Designing a minibinder against a DNA topoisomerase

A tryptophan, with its broad double ring, is the most distinctive residue of this site on DNA topoisomerase (ATP-hydrolyzing) from Actinomycetes. The binder is a 66-residue miniprotein with two helices, and each candidate makes two swaps in the best design so far. All structures and binding effects here are computed rather than measured, so they may be mistaken.

Target sequence: MPDEVYSWTVTTHDWTRSVDASHLAQIRERAAVYAQGGLRHLVLEVLAYADDEAAAAGRPGTVVVATGSDGSVSVRDDGRGTDTRRTSGGEIVRKPVMATKDVRFFDHASRQVLADGLPRWGMSVVAALSTTLVHENRRVDGCWRQTYHHGIPAAELVETPGDGTTGATVTFTPDSQVDGDLFLVPSDLTAFNSLRISLEDCQAPSNE

Starting binder: MIEYLKEVQPYLSLDENINLFYFMLSDAQEEFVKENGGSLTPEKRKELYKWKDEIENRFLDSAAAR

A model of the two together, with the target as the first chain:
């Protein structure tokens, strides 16, 4: 019965948001667990995400990790960008990267261990523990930016002009529950089979 | 899951369809773990990820075809 199905869908969940708010709140309530590795661990989480994307594309990725003077960290890759489709009417079909629990939250045995010896949880942990996270998706057919505050979309998806490259950039500003300056050791840089990782300070724009 | 999404698709906006799909995908993953004893072997985890990638790609293609 169409009416019954429509009613069930509308009344059981707020489908206008690409986010599991309860999941994000639980991460923040348990920051002693999820933030125990500090900023280093969150960067390793983002790198693991980039590594998965490069492996799925079947080619090595180059990643630049940069720090901002405002305390933000940027992880920029040179991949194909996140899978994004466009309808004939121009609407954007996008993956809600921060929206759902990964199987790692249901099955402890599926959890890989990152180079710092701590469990990998996924991007929702990075998002939930960041006052701001900006995901920029650059593809041959369009570029888009989504801003999140503690994992909640702060504005609608914005189409941007791009810069002639493809890939994803995750820029996040950790909240006060995340301790530590960014300190990656050499083993962190070689821990990801599908990535070449370089560290850069943000270069100030210079004369062209 | 795909058959259910086809039944409800005409009543939902594109964003609502995407959100519903990804919540159903999360629920299906949780149920798969429960059905396999609450803990996945490496082979079962590989099976789940392969299925997830396949069903996700089919959904995204279908959503974009509209």
């Amino acid at each position: 019965m169409p009416d019954e199905v429509y009613s069930w869908t509308v009344t059981t969940h707020d489908w206008t948001r690409s986010v599991d708010a309860s999941h994000l709140a639980q991460i923040r309530e348990r920051a002693a667990v999820y933030a125990q590795g500090g900023l280093r661990h969150l960067v390793l989480e983002v790198l693991a995400y980039a590594d998965d994307e490069a492996a799925a594309a079947g080619r090595p990725g180059t990643v630049v990790v940069a720090t901002g003077s405002d305390g933000s960290v940027s992880v920029r890759d040179d991949g194909r960008g996140t899978d994004t489709r466009r309808t004939s009417g121009g609407e954007i079909v996008r993956k809600p990267v921060m929206a759902t629990k990964d199987v790692r939250f249901f099955d402890h045995a599926s959890r890989q261990v990152l180079a710092d010896g701590l469990p990998r949880w996924g991007m929702s942990v990075v998002a939930a523990l960041s006052t701001t996270l900006v995901h920029e998706n650059r593809r041959v057919d369009g570029c888009w930016r989504q801003t999140y505050h503690h994992g909640i979309p702060a504005a609608e998806l914005v189409e941007t002009p791009g810069d002639g490259t493809t890939g994803a950039t995750v820029t996040f500003t950790p909240d006060s529950q995340v301790d530590g300056d960014l300190f990656l050791v050499p083993s962190d840089l070689t821990a990801f089979n599908s990535l070449r990782i370089s560290l850069e300070d943000c270069q100030a724009p210079s004369n062209e | 899951m795909i058959e259910y999404l086809k039944e409800v698709q005409p009543y939902l906006s594109l964003d609502e369809n995407i959100n519903l799909f990804y919540f159903m995908l999360s629920d299906a993953q949780e149920e798969f773990v429960k059905e396999n004893g609450g803990s996945l072997t490496p082979e079962k985890r590989k099976e789940l990820y392969k299925w997830k990638d396949e069903i996700e790609n089919r959904f995204l293609d279908s959503a974009a075809a509209r």

1. Does swapping L to Y at position 60 and A to R at position 64, both in helix 2, compromise recognition of the target? Yes, predicted recognition suffers. Neither the starting binder nor this candidate settles into a reliable pose, so contacts cannot explain why.

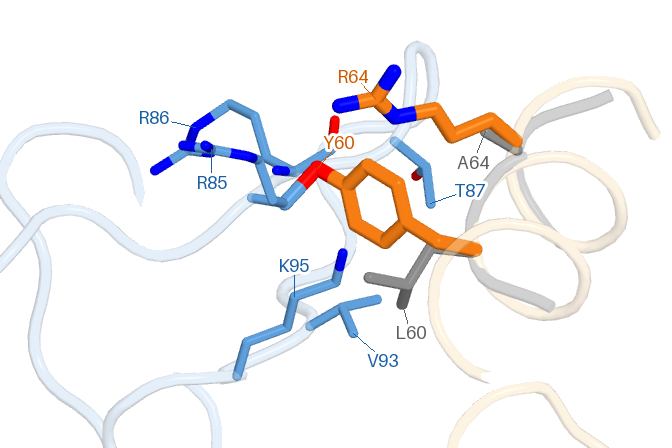
L to Y at position 60 and A to R at position 64 appear near target R85, V93 and K95, with the old binder overlaid on the new pose, old side chains gray, new ones orange and target residues blue. Dashes in these pictures mark polar contacts in a single prediction; a bond that most other predictions lack is treated as absent in the text.

2. Is swapping E to L at position 30 (helix 1) and L to R at position 40 (a loop) expected to increase affinity? No; a decrease is expected. The binder loses an acid and gains a base, but its placement remains too uncertain to suggest a cause.

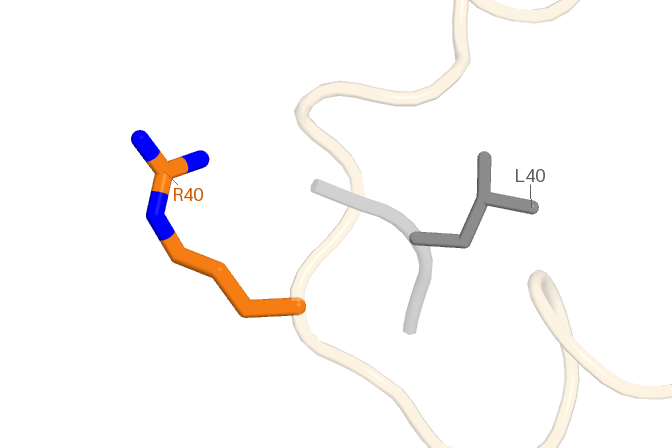
L to R at position 40 is shown with the old binder overlaid on the new pose and no target residue nearby.

3. How would you describe the impact on binding of Y to F at position 4 and S to T at position 39, both in loops? Negligible, the prediction suggests. These conservative swaps leave the pose unresolved, and the starting binder stays.

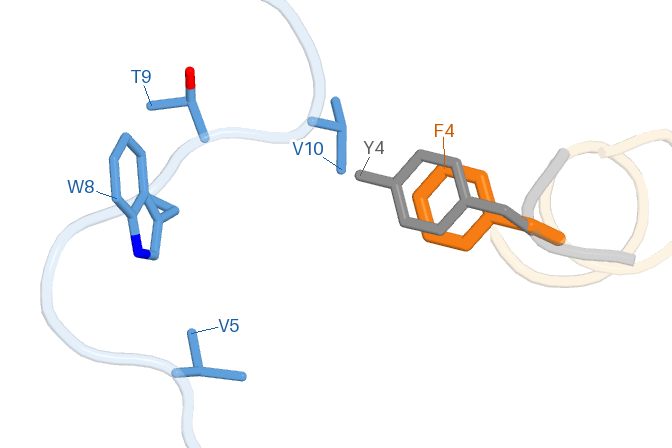
Y to F at position 4 lies near target W8 and V10.

4. Does swapping Y to Q at position 22 and S to V at position 26, both in helix 1, sacrifice binding strength? No, predicted strength improves greatly, and a definite pose emerges. Q22 rests against target P96 and T100 and hydrogen-bonds to T100, while V26 meets target K101 and F106. An amide beside a threonine and a nonpolar group beside a ring could both help. Both swaps carry forward.

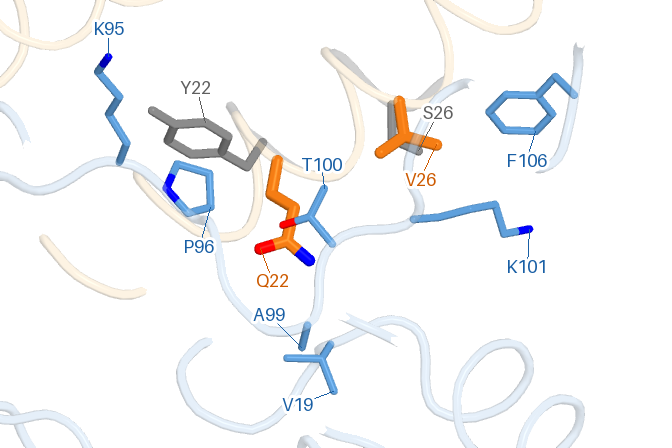
Y to Q at position 22 and S to V at position 26 face target P96, T100, K101 and F106.

5. Does swapping Y to L at position 11 (a loop) and D to Y at position 61 (helix 2) compromise recognition? Yes, modelled recognition deteriorates badly. Beforehand, Y11 touches target Y6 and D61 forms a salt bridge with target R85; afterward, the pose is uncertain. Neutral tyrosine cannot replace that charge pairing, though losing the ring at 11 may also matter.

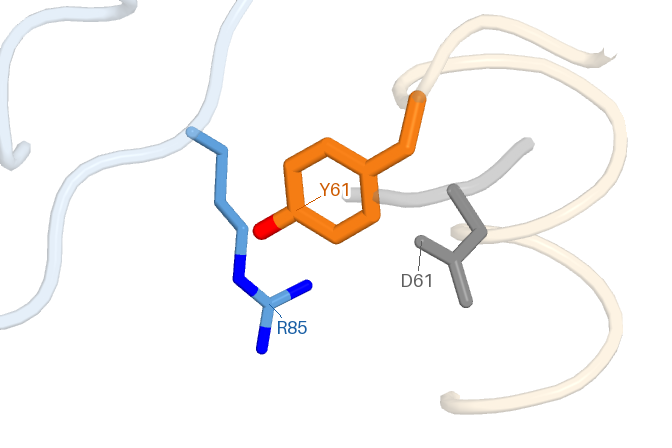
D to Y at position 61 sits beside target R85.

6. Is swapping E to Q at position 56 and L to R at position 60, both in helix 2, expected to increase affinity? No; a large decrease is expected, and no dependable pose remains. E56 ordinarily pairs with target K95, and L60 nestles among target D83, R85, V93, R94 and K95. Removing an acid and adding a base probably suits this positive patch poorly.

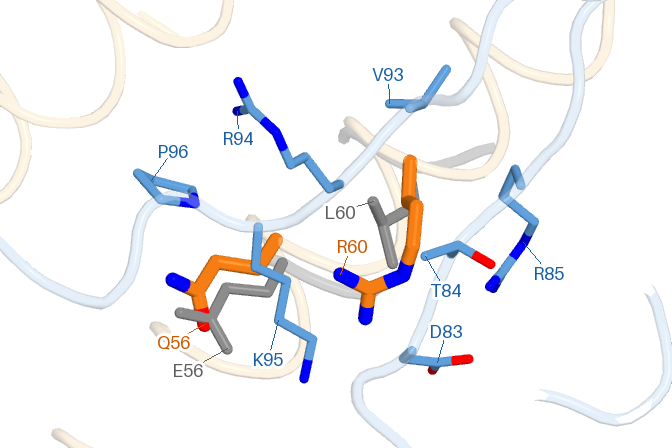
E to Q at position 56 and L to R at position 60 are overlaid on the earlier pose near target R85, V93 and K95.

7. What is the impact of N to Y at position 19 and Q to T at position 22, both in helix 1? Negative, by prediction. Y19 touches target W15 and T16 but lacks N19's hydrogen bond to the W15 backbone. The shorter T22 still meets target P96 and T100 without bonding to T100, and binder V26 loses target F106. The missing hydrogen bonds plausibly outweigh the added ring.

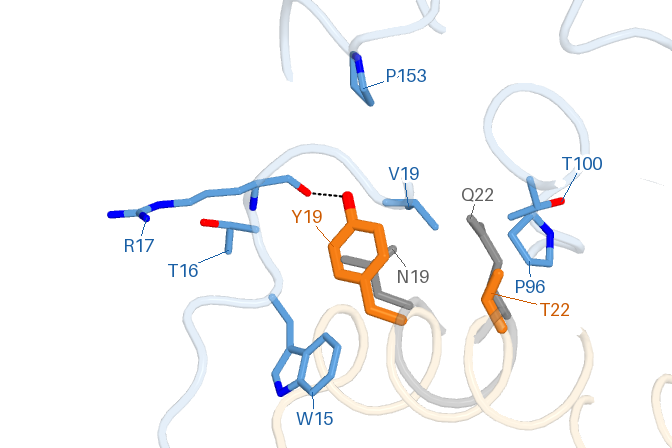
N to Y at position 19 and Q to T at position 22 appear with target W15, T16, P96 and T100.

8. Does swapping F to S at position 23 (helix 1) and R to H at position 66 (the tail) sacrifice binding strength? Yes, predicted strength falls. F23 lies against target W15, V19 and D20, whereas serine only grazes H13. H66 loses arginine's faint contact with target S88 and E91. New hydrogen bonds, from binder S39 to target D107 and binder Y49 to target D102 and R104, apparently fail to compensate.

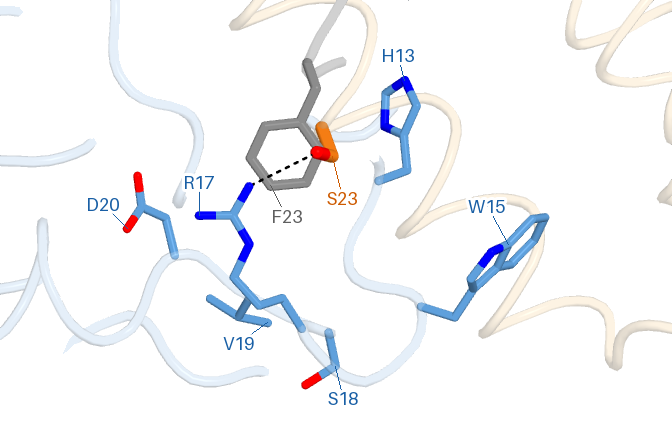
F to S at position 23 is shown with target H13, W15, V19 and D20.

9. Does swapping D to N at position 15 (helix 1) and S to M at position 62 (helix 2) compromise recognition? No, predicted recognition improves. D15's salt bridge with target R94 disappears, and neither new residue makes a lasting contact, so the contacts leave the gain unexplained. This becomes the best design so far.

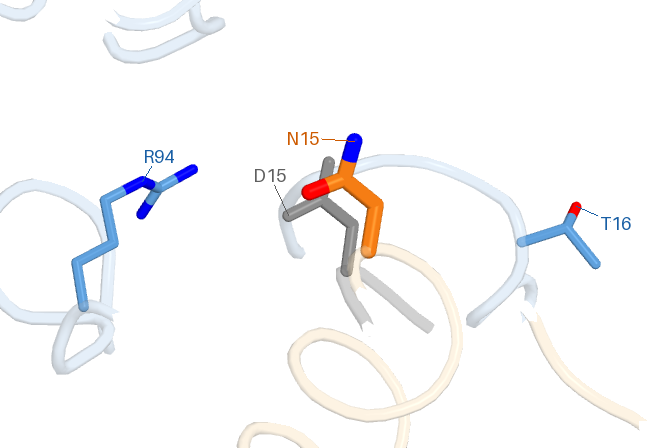
D to N at position 15 appears near target T16 and R94.

10. Is swapping V to Y at position 33 (helix 1) and A to I at position 64 (helix 2) expected to increase affinity? No; a steep decrease is expected. V33 contacts target F106 and D107, and A64 contacts target R85. With both enlarged, the pose becomes unreliable, and neither swap can be blamed alone.

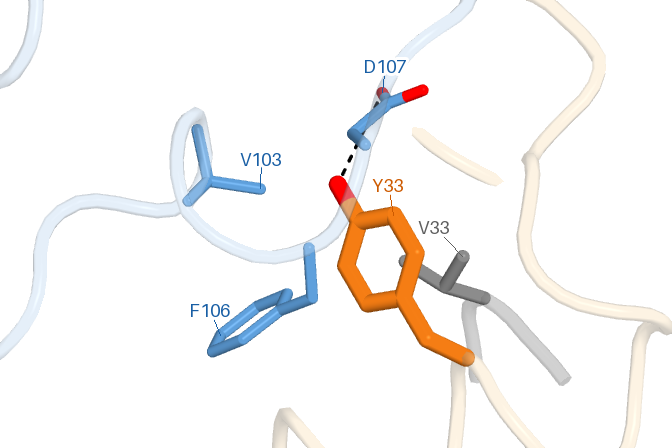
V to Y at position 33 faces target V103, F106 and D107.

11. How would you describe the impact of Q to Y at position 22 and V to S at position 26, restoring two original helix 1 residues? Strongly negative, as modelled. Y22 leans on target K95 and P96 without the T100 hydrogen bond, and S26 meets target T100 instead of F106. Binder F23 gains target T11 and T100, while binder L60 loses V93. This supports Q22 and V26 as a pair.

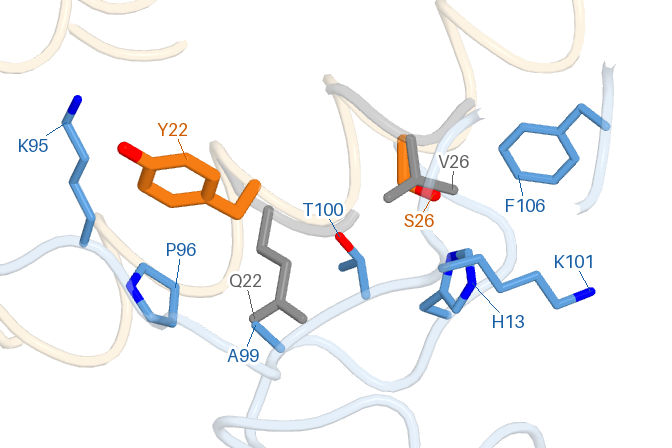
Q to Y at position 22 and V to S at position 26 appear with target K95, P96, T100 and F106.

12. Does swapping Y to M at position 49 and L to H at position 60, both in helix 2, sacrifice binding strength? Yes, predicted strength drops sharply, leaving no clear pose. Y49 normally touches target V103, and L60 touches target D83, R85, V93 and K95. Histidine may match their hydrocarbon portions less well than leucine, although Y49's loss could contribute.

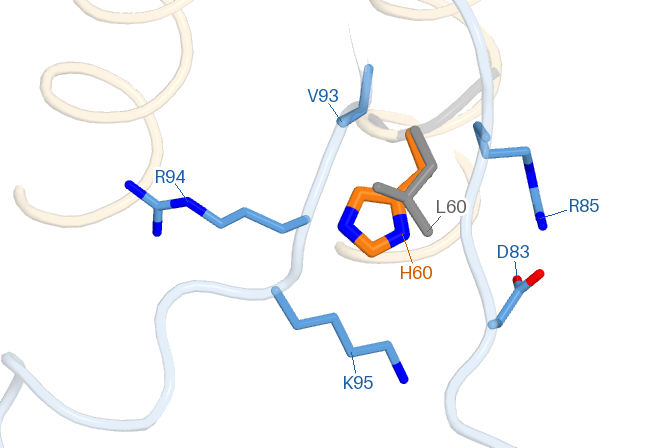
L to H at position 60 sits among target D83, R85, V93 and K95.

13. Does swapping E to V at position 16 (helix 1) and A to K at position 64 (helix 2) compromise recognition? Yes, predicted recognition is severely compromised, and placement becomes uncertain. E16 only brushes target W15, while A64 sits against target R85. Lysine might crowd or repel that arginine, but its effect is not isolated.

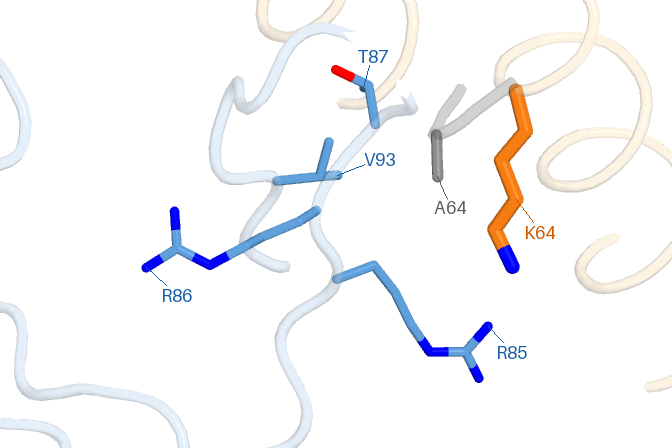
A to K at position 64 lies near target R85 and V93.

14. Is swapping Y to F at position 4 (a loop) and Q to Y at position 22 (helix 1) expected to increase affinity? No; a decrease is expected. Position 4 keeps touching target V10, while Y22 again trades the target T100 hydrogen bond for contact with K95, making it the likelier cause. The pose also shifts, adding contacts with target M1, F106 and H108 but separating binder N19 from target R17 and binder F23 from W15.

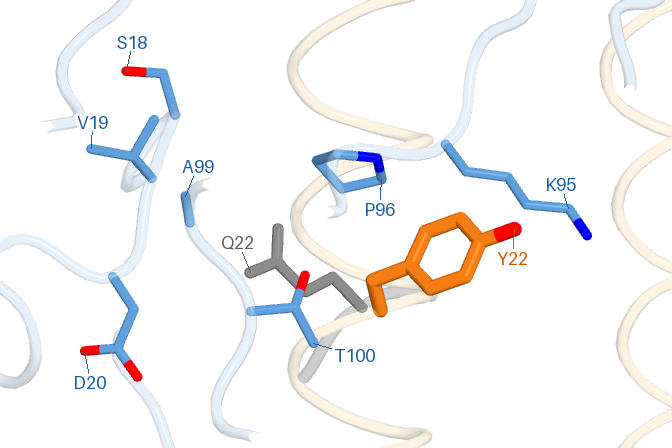
Q to Y at position 22 faces target K95, P96 and T100.

15. What is the impact of Q to G at position 29 (helix 1) and D to Q at position 61 (helix 2)? Very negative, by prediction, with no trustworthy pose. Q29 only skims target V103, but glycine can destabilize a helix. Neutral Q61 also cannot keep D61's salt bridge with target R85. Either could be responsible.

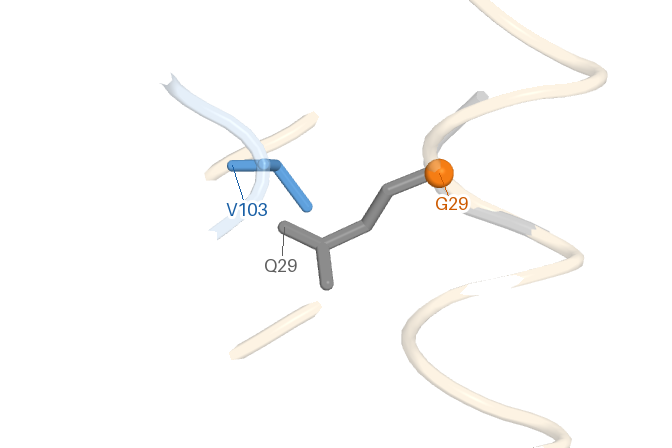
Q to G at position 29 appears beside target V103.

16. Does swapping Q to M at position 29 and V to Y at position 33, both in helix 1, sacrifice binding strength? No, predicted strength improves, and both swaps are kept. Where glutamine hardly reaches target V103, nonpolar M29 lies against V103 and F106. Y33 retains valine's contacts with target F106 and D107 and adds a hydrogen bond to D107. The pose shifts, bonding binder L20's backbone to that of target S18 and moving binder N19 from target R17 to V19. Y33's poor showing in candidate 10 may therefore reflect the accompanying I64, or a need for M29.

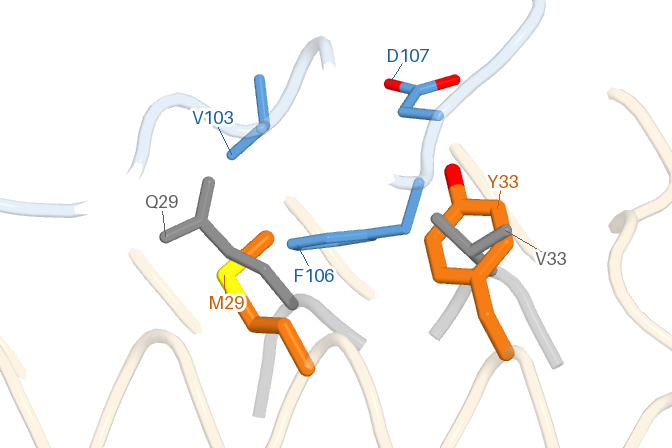
Q to M at position 29 and V to Y at position 33 face target V103, F106 and D107.

Candidate 16 is the best overall, with a confidently modelled interface and far better predicted binding than the start: MIEYLKEVQPYLSLNENINLFQFMLVDAMEEFYKENGGSLTPEKRKELYKWKDEIENRFLDMAAAR

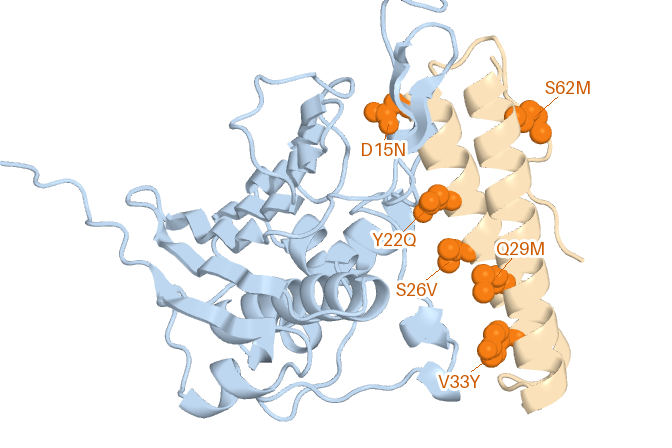
The final complex shows the target in pale blue and the binder in pale orange, with side chains changed from the start as orange spheres.

What does this target want from a binder? Along helix 1, the predictions favor nonpolar side chains: F23 against target V19, and V26 and M29 around target F106. Polar contacts flank them, with binder N19 near target W15, E30 pairing with target K101, and Y33 joining helix 2's R45 and Y49 at target D107. Glutamine is favored at position 22, although its T100 bond is absent from the final pose. N15 and M62 are favored as a pair for unclear reasons, with N15 ultimately reaching target W15 and Q146.

Along helix 2, the predictions favor acids at 56 and 61 opposite target K95 and R85, leucine at 60 and a small residue at 64. They argue against neutralizing those acids, adding bulk or positive charge at 60 or 64, or shrinking F23 or V26 to serine. Because every swap comes with a partner, each single-position preference remains an inference.